Side-chain replacements in a minibinder against a sardine ribonuclease inhibitor-like protein

The target was a ribonuclease inhibitor-like protein from Sardina pilchardus.

Target sequence: MVLIYQGTLLAECKLSEKSCGIVAAVLQSPNSLIELDLSHNDLGDSGVHLLSKGLSSPCCKLQTLRLSNCDISNEGYVCLALALMLNPSCVKELDVNNNHPGKSAQKLLSATLEDPHRKAEALQLAECKLSEKSFGIVAAVLQSPNCMIELDLSHNDLGDSGVQLLSKGLSSPHCKLQTLSFL

Starting binder sequence: EKYKLTFPRFEGDEEIEFQAGPNTTLRFTKNKDDNTVSFVIKNGDDTKYYVFPATNEHNGLIFLLVFRELRKR

Predicted starting complex, target first:
């Protein structure tokens, strides 16, 4: 049973990816949720991607998020970092201990959290095994006010859908990108 | 190898050319008469020519065209 108020503790509740969709929907609606603990649930990168849609919403006022031991890897960390760029005022405290990120994804998330403005000028996402989910969020960042000058997406399988999503972002009047690396 | 696309900023320049990859060059020419940009992509021996309005929206189209030409290889 989901408790929705200033603090919600859902740790060790055998929650799944589907549960992340429900939580994300709550975060996308008017709410007063300040703290959310989803630790020790097997969410995976797919669950974190759904949660990231909620985190990026202007309705999300969350300040503390705990995702310790949630089977999160490289793409999940990228999704979190990008969502925090889209909503810079949320999640001042993030616990992602006991997960499985790659080194560059971990550095990206840490750098994003430490930047009070969350306005990266360069994103190095080469060889991150990104999927259509991530390209959609990247495009959303380009379509929002941003400072991004350089984006490296080389050695990720863009596919036709990834190319279409990125093209929308690149066409945005907010896009300041000067260099895009790919293939 | 990876490919790199630079999006031109025409601030006084009327033509910009660069290498996007090992066998791929791109050339952009601003046409003052009708406010358009000519885009030439040379991929090996294959050359394609495109013209589009000089607007902020052309970056997405440039990316699509470059990606399509590179995929033909």
């Amino acid at each position: 049973m989901v408790l929705i108020y200033q603090g919600t503790l859902l740790a060790e509740c055998k929650l799944s990816e589907k549960s992340c969709g429900i939580v994300a929907a709550v975060l996308q609606s008017p709410n007063s949720l300040i703290e959310l603990d989803l630790s020790h649930n097997d969410l995976g990168d797919s669950g974190v991607h759904l949660l990231s849609k909620g985190l990026s919403s202007p309705c999300c006022k969350l300040q503390t998020l705990r995702l310790s031991n949630c089977d999160i890897s490289n793409e999940g960390y990228v999704c979190l970092a990008l969502a925090l760029m889209l909503n810079p005022s949320c999640v001042k405290e993030l616990d992602v201990n006991n997960n499985h990120p790659g080194k560059s994804a971990q550095k990206l998330l840490s750098a994003t959290l430490e930047d009070p403005h969350r306005k990266a000028e360069a994103l190095q996402l080469a060889e991150c095994k990104l999927s259509e989910k991530s390209f959609g969020i990247v495009a959303a960042v380009l379509q929002s006010p941003n400072c991004m000058i350089e984006l490296d997406l080389s050695h990720n399988d863009l596919g036709d859908s990834g190319v279409q999503l990125l093209s929308k972002g690149l066409s945005s009047p907010h896009c300041k990108l000067q260099t895009l690396s790919f293939l | 190898e990876k490919y790199k696309l630079t999006f031109p900023r025409f601030e006084g320049d009327e033509e910009i050319e660069f290498q996007a990859g090992p066998n791929t060059t791109l050339r952009f020419t601003k046409n003052k008469d009708d406010n358009t940009v000519s885009f030439v992509i040379k991929n090996g021996d294959d050359t394609k020519y495109y013209v589009f309005p000089a607007t902020n929206e052309h970056n997405g189209l440039i990316f699509l065209l470059v990606f399509r030409e590179l995929r033909k290889r």

Every structure and binding outcome described here was predicted by computation rather than measured.

1. The first design introduced L5F into the starting binder, which served as the initial baseline. L5, in the binder's first strand, shared a backbone hydrogen bond with target L180. Our model suggested that L5F hindered recognition of the target, and it was not kept. F5 retained the hydrogen bond and added packing against target F182, so the contacts did not explain the loss. A rigid ring may have been too bulky here.

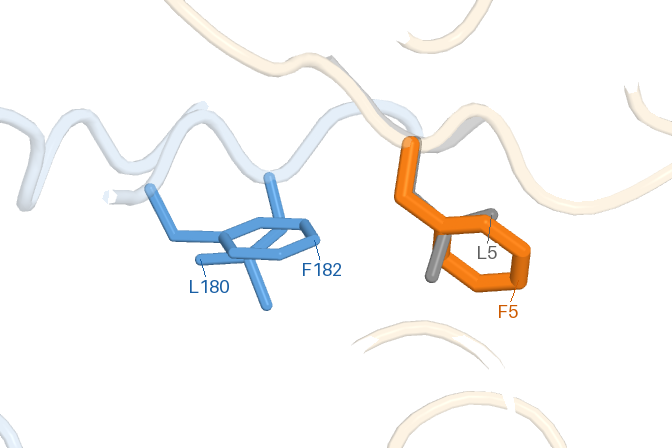
L5F beside target L180 and F182, with the old side chain in gray, the new one in orange and target residues in blue. The close-ups each come from a single predicted structure, whose polar contacts are dashed; a bond that most other predictions lack is treated as absent in the text.

2. G60A added a methyl group in the binder's first helix, where the G60 backbone had hydrogen-bonded to target S171. In silico, the replacement left affinity about the same, and the baseline stood. A60 packed against target S167 in place of that bond. Binder T6 gained contact with target T179, while binder N59 lost target L170. These small gains and losses probably offset one another.

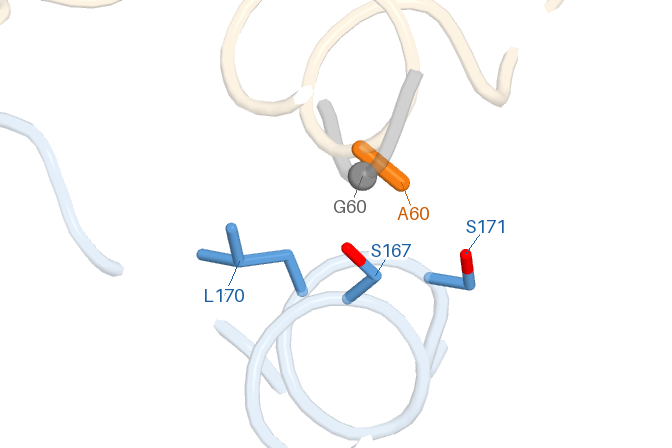
G60A with target S167, L170 and S171.

3. F7Q/R9L altered the loop after the first strand. F7 had packed against target L170, L177, Q178 and L180 and shared a backbone hydrogen bond with Q178, which R9 only grazed. Given these replacements, the design was expected to fall far short of the baseline in binding, and it was dropped. The binder could no longer be placed reliably on the target. Loss of the ring among the target leucines was a plausible cause, although the two replacements were not separated.

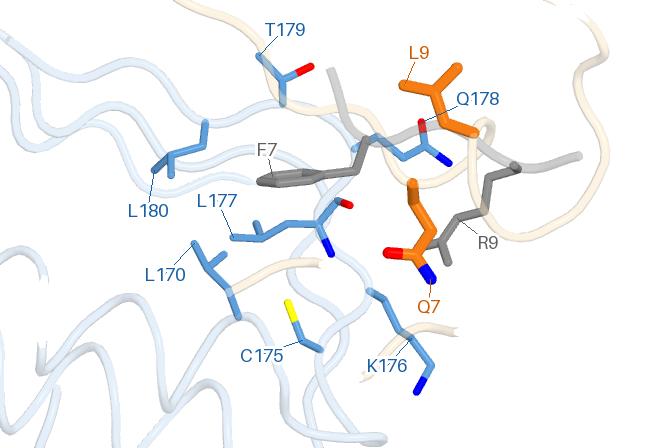
F7Q/R9L with target L170 and the stretch from C175 to L180.

4. Y3F/L5M changed two residues of the first strand. Y3 had paired with the backbone of target F182 and lain against F182 and L183, while L5 paired with target L180. Our model suggested that recognition was essentially unaffected, and neither replacement was retained. F3 reproduced the tyrosine's contacts, and M5 kept its backbone bond while reaching target F182. Binder F63 also gained target S167. The tyrosine hydroxyl therefore appeared dispensable, and a flexible nonpolar side chain seemed acceptable at position 5.

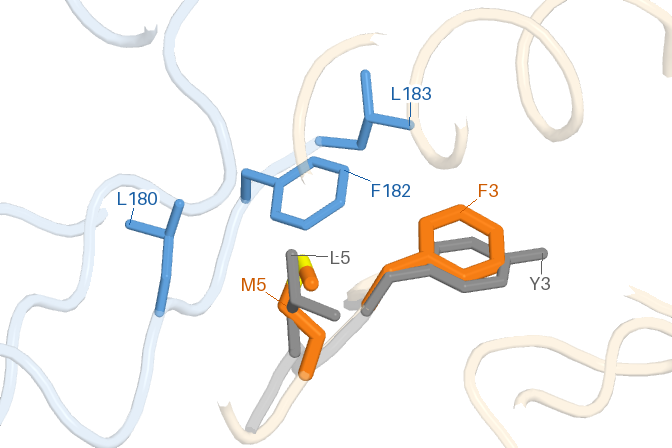
Y3F/L5M with target L180, F182 and L183.

5. F7H/F63T replaced the loop phenylalanine and another in the first helix. F63 had covered target V163, L166, L170, L180 and F182, sharing L170 and L180 with binder F7. In silico, the pair lowered affinity sharply and was discarded. No dependable binding arrangement emerged. Two smaller, more polar side chains probably could not cover the hydrophobic surface between the target's helix and strand, but the share of each was unknown.

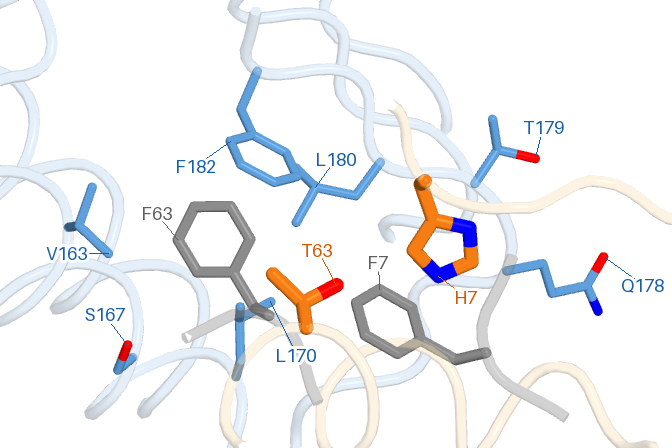
F7H/F63T with target residues including V163, L170, L180 and F182.

6. K4M/L5E changed neighbors in the first strand, where K4 had rested against target T179 and L5 had bonded to the backbone of target L180. The design was expected to bind far more weakly than the baseline, which remained in place. Its position on the target was too uncertain to assign contacts. A carboxylate near target L180 and F182 may have been costly to bury, though removing the lysine could also have contributed.

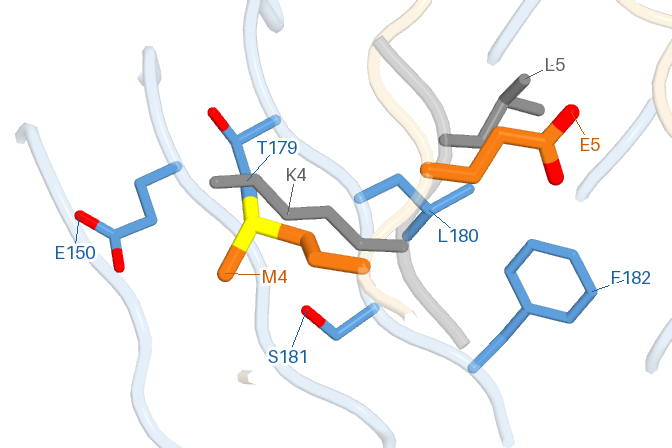
K4M/L5E with target E150 and the strand from T179 to F182.

7. E1Y/F67V altered the binder's N-terminus and first helix. E1 had only brushed target H155 and L183, whereas F67 packed against target L158, V163, F182 and L183. Our model suggested little effect on recognition, and the baseline was unchanged. Y1 stayed peripheral, and V67 kept only target V163 and F182. Binder F63 gained target S167, and binder L64 lost target V163. Position 67 apparently did not require a large ring, at least alongside Y1.

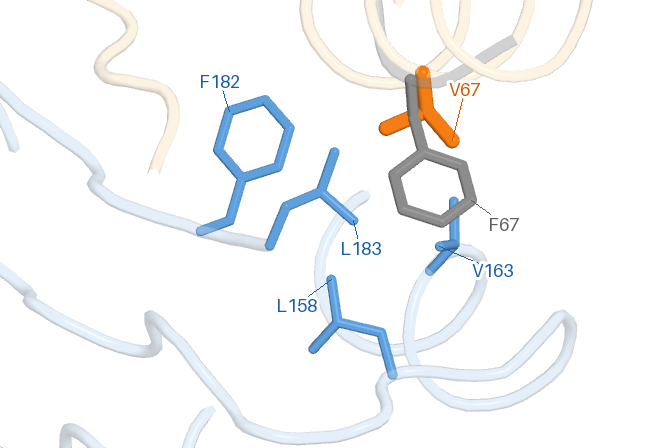
F67V with target L158, V163, F182 and L183.

8. S38D/N59R combined replacements in the fourth strand and first helix. S38 had made no consistent contact with the target, and N59 had lain against target L170. In silico, the pair raised affinity, and this design became the baseline. R59 still touched L170 and added hydrogen bonds to the backbone of target C175 and L177, while D38 remained unengaged. Arginine's long reach and hydrogen-bond donors suit the exposed carbonyls of a loop, which offered a plausible explanation, although neither replacement was tested alone.

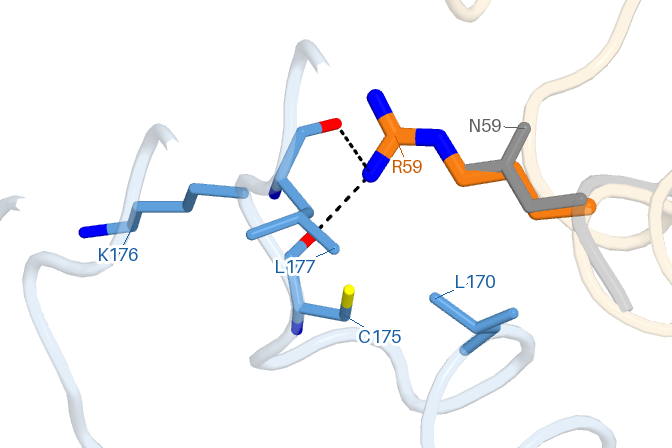
N59R with target L170, C175, K176 and L177.

9. F67Y added a hydroxyl to a helix ring that, in this baseline, contacted target V163, F182 and L183. Given this replacement, the design was expected to roughly equal the baseline in binding, and it was not adopted. Y67 held those contacts and also reached target L158. As with valine, the result suggested that this position tolerated some variation in size and shape.

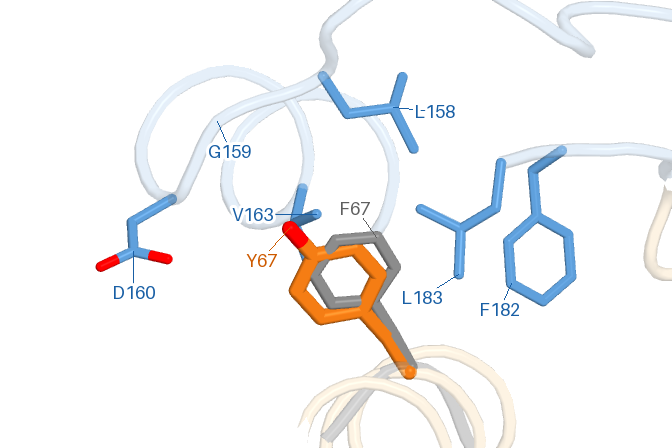
F67Y with target residues including L158, V163, F182 and L183.

10. L5K/F63T changed the first strand and first helix together. L5 had paired with the backbone of target L180, and F63 had contacted target V163, L166, S167, L170, L180 and F182. Our model suggested that the pair severely hindered recognition, and it was rejected. The binder took up a different position, in which neither K5 nor T63 steadily touched the target. A charge beside the hydrophobic patch, the loss of its covering ring, or both may have undermined the original arrangement.

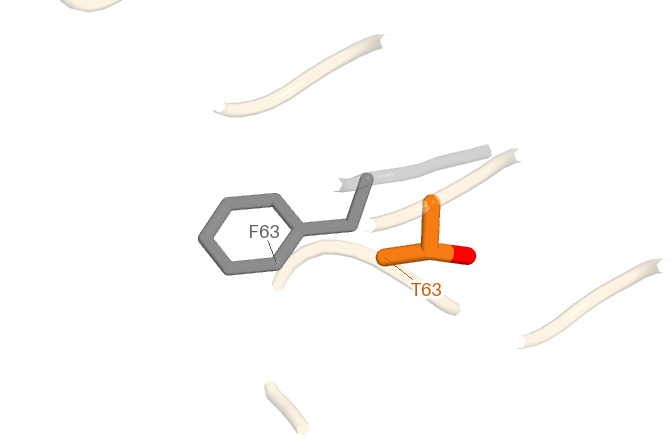
F63T, with the previous binder superimposed on the new pose and no target residue near enough to draw.

11. R59M/F63L replaced two residues of the first helix. R59 had touched target L170 and bonded to the backbone of target C175 and L177, while F63 spanned the hydrophobic patch. In silico, affinity fell, and the baseline was kept. M59 retained L170 but lost the hydrogen bonds, and L63 kept all of the ring's partners except target S167. Binder L5 and F7 gained target F182 and L180, respectively, and binder F67 exchanged target F182 for G159. The missing bonds, leucine's smaller surface, or both could have accounted for the decline.

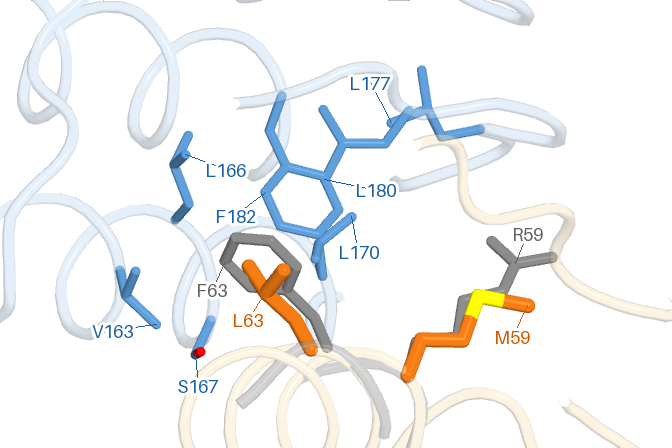
R59M/F63L with target residues including V163, L166, L170, L177 and F182.

12. E57T changed the loop before the first helix, where the E57 backbone had hydrogen-bonded to target S171. Given this replacement, the design was expected to surpass the baseline in binding, and it was carried forward. T57 itself made no lasting contact. Binder L5, F7 and R59 gained packing against target F182, L180 and C175, respectively, while F7 lost target L170 and binder G60 lost its bond to target S171. The benefit was probably indirect, perhaps a shift toward the target's strand, but the contacts did not establish a cause.

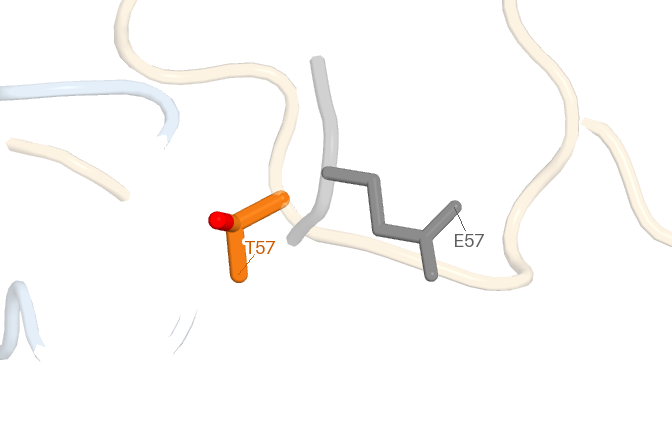
E57T, with the previous binder overlaid on the new pose and no target residue within drawing range.

13. F7E placed an acid in the loop where F7 had packed against target L177, Q178 and L180 and paired with the Q178 backbone. Our model suggested that it hindered recognition, and phenylalanine was retained. E7 kept the backbone bond and the packing against Q178 but lost both leucines. This single replacement indicated that the side chain mattered in its own right, probably because a charged group was a poor partner for those nonpolar residues.

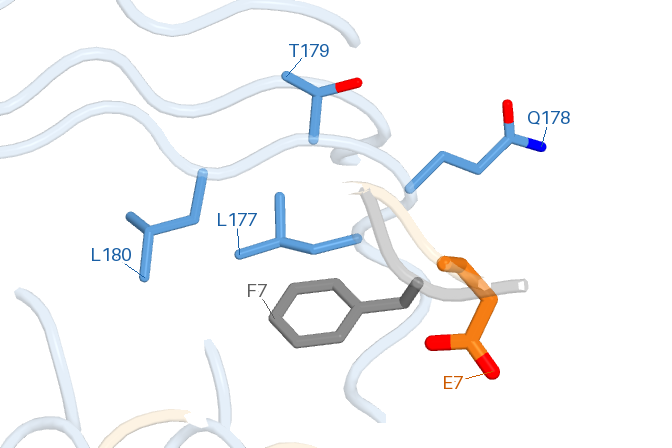
F7E with target L177, Q178, T179 and L180.

14. L5I/F67Y altered the first strand and first helix. L5 had bonded to target L180 and touched F182, while F67 lay against target L158, V163, F182 and L183. In silico, the pair raised affinity and became part of the baseline. I5 preserved the leucine's contacts, and Y67 kept only L158 and V163, so added contacts did not account for the gain. Beta-branched isoleucine favors strands and may have steadied the pairing. F67Y alone had been neutral, but on an earlier baseline, so a joint effect remained possible.

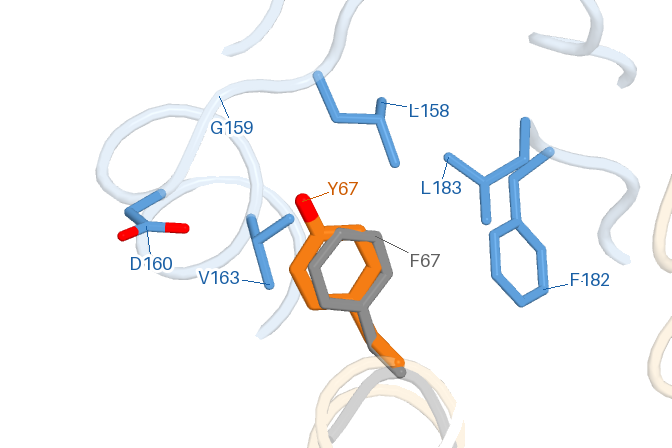
F67Y near target L158, G159, D160, V163, F182 and L183.

15. I5L/F7M restored leucine to the first strand and put methionine in the following loop. I5 had engaged target L180 and F182, and F7 target L177, Q178 and L180. The design was expected to fall far short of the baseline in binding and was set aside. Both backbone bonds persisted, but L5 lost F182 and M7 lost L180. Binder R59 also stopped packing against target C175, K176 and L177, although binder T57 gained a backbone bond to target S171 and binder Y67 reached target L183. Looser packing along the target's strand and loop was a likely cause, which could not be assigned to either replacement alone.

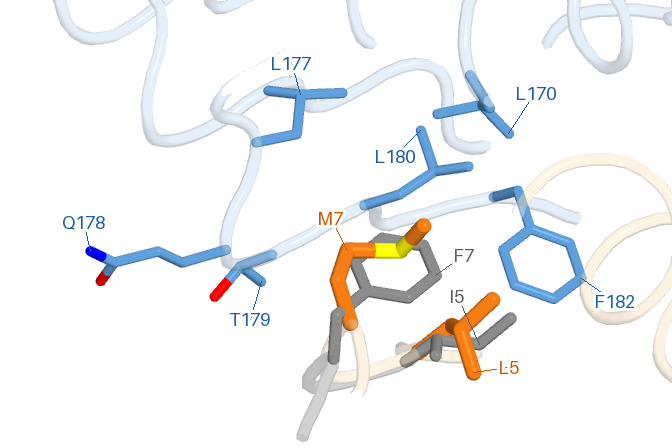
I5L/F7M with target residues including L177, Q178, L180 and F182.

The best design overall was design 14, which carried L5I/S38D/E57T/N59R/F67Y. It was predicted to bind far better than the starting binder, and its interface was modelled with confidence.

Final binder sequence: EKYKITFPRFEGDEEIEFQAGPNTTLRFTKNKDDNTVDFVIKNGDDTKYYVFPATNTHRGLIFLLVYRELRKR

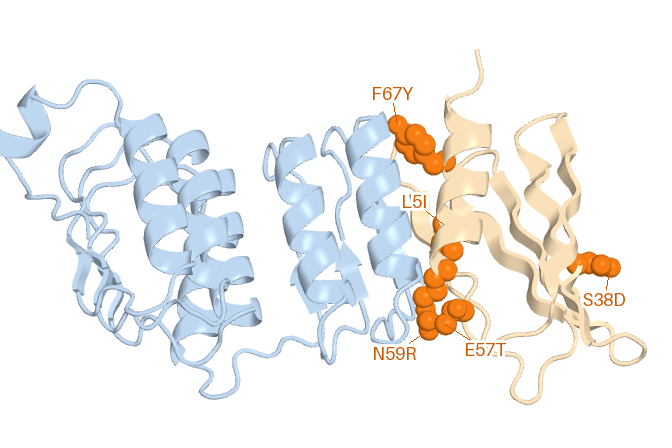
The final complex, with the target in pale blue, the binder in pale orange and side chains that differ from the start as orange spheres.

Overall, the predictions favored a binder that paired with the target's strand and covered the hydrophobic surface beside it. Binder Y3, I5 and F7 formed backbone hydrogen bonds with target F182, L180 and Q178, respectively. Position 3 accepted tyrosine or phenylalanine, and position 5 suited a nonpolar, nonaromatic side chain, with isoleucine in the best design. Phenylalanine was favored at position 7, against target L177 and L180, and at position 63, between the target's helix and strand, although F63 was only ever replaced together with another residue.

Around this core, the predictions favored designs with arginine at binder position 59, bonding to the backbone of target C175 and L177, and threonine rather than glutamate at 57. Position 67 tolerated phenylalanine, tyrosine or valine. Binder K2 formed a salt bridge with target D152, and binder L70 packed against target F182 and L183, but neither was varied. The changes to avoid were phenylalanine at position 5 and glutamate at 7 and, on the evidence of paired replacements, a charge at 5, other substitutes for F7, and smaller or polar side chains at 63.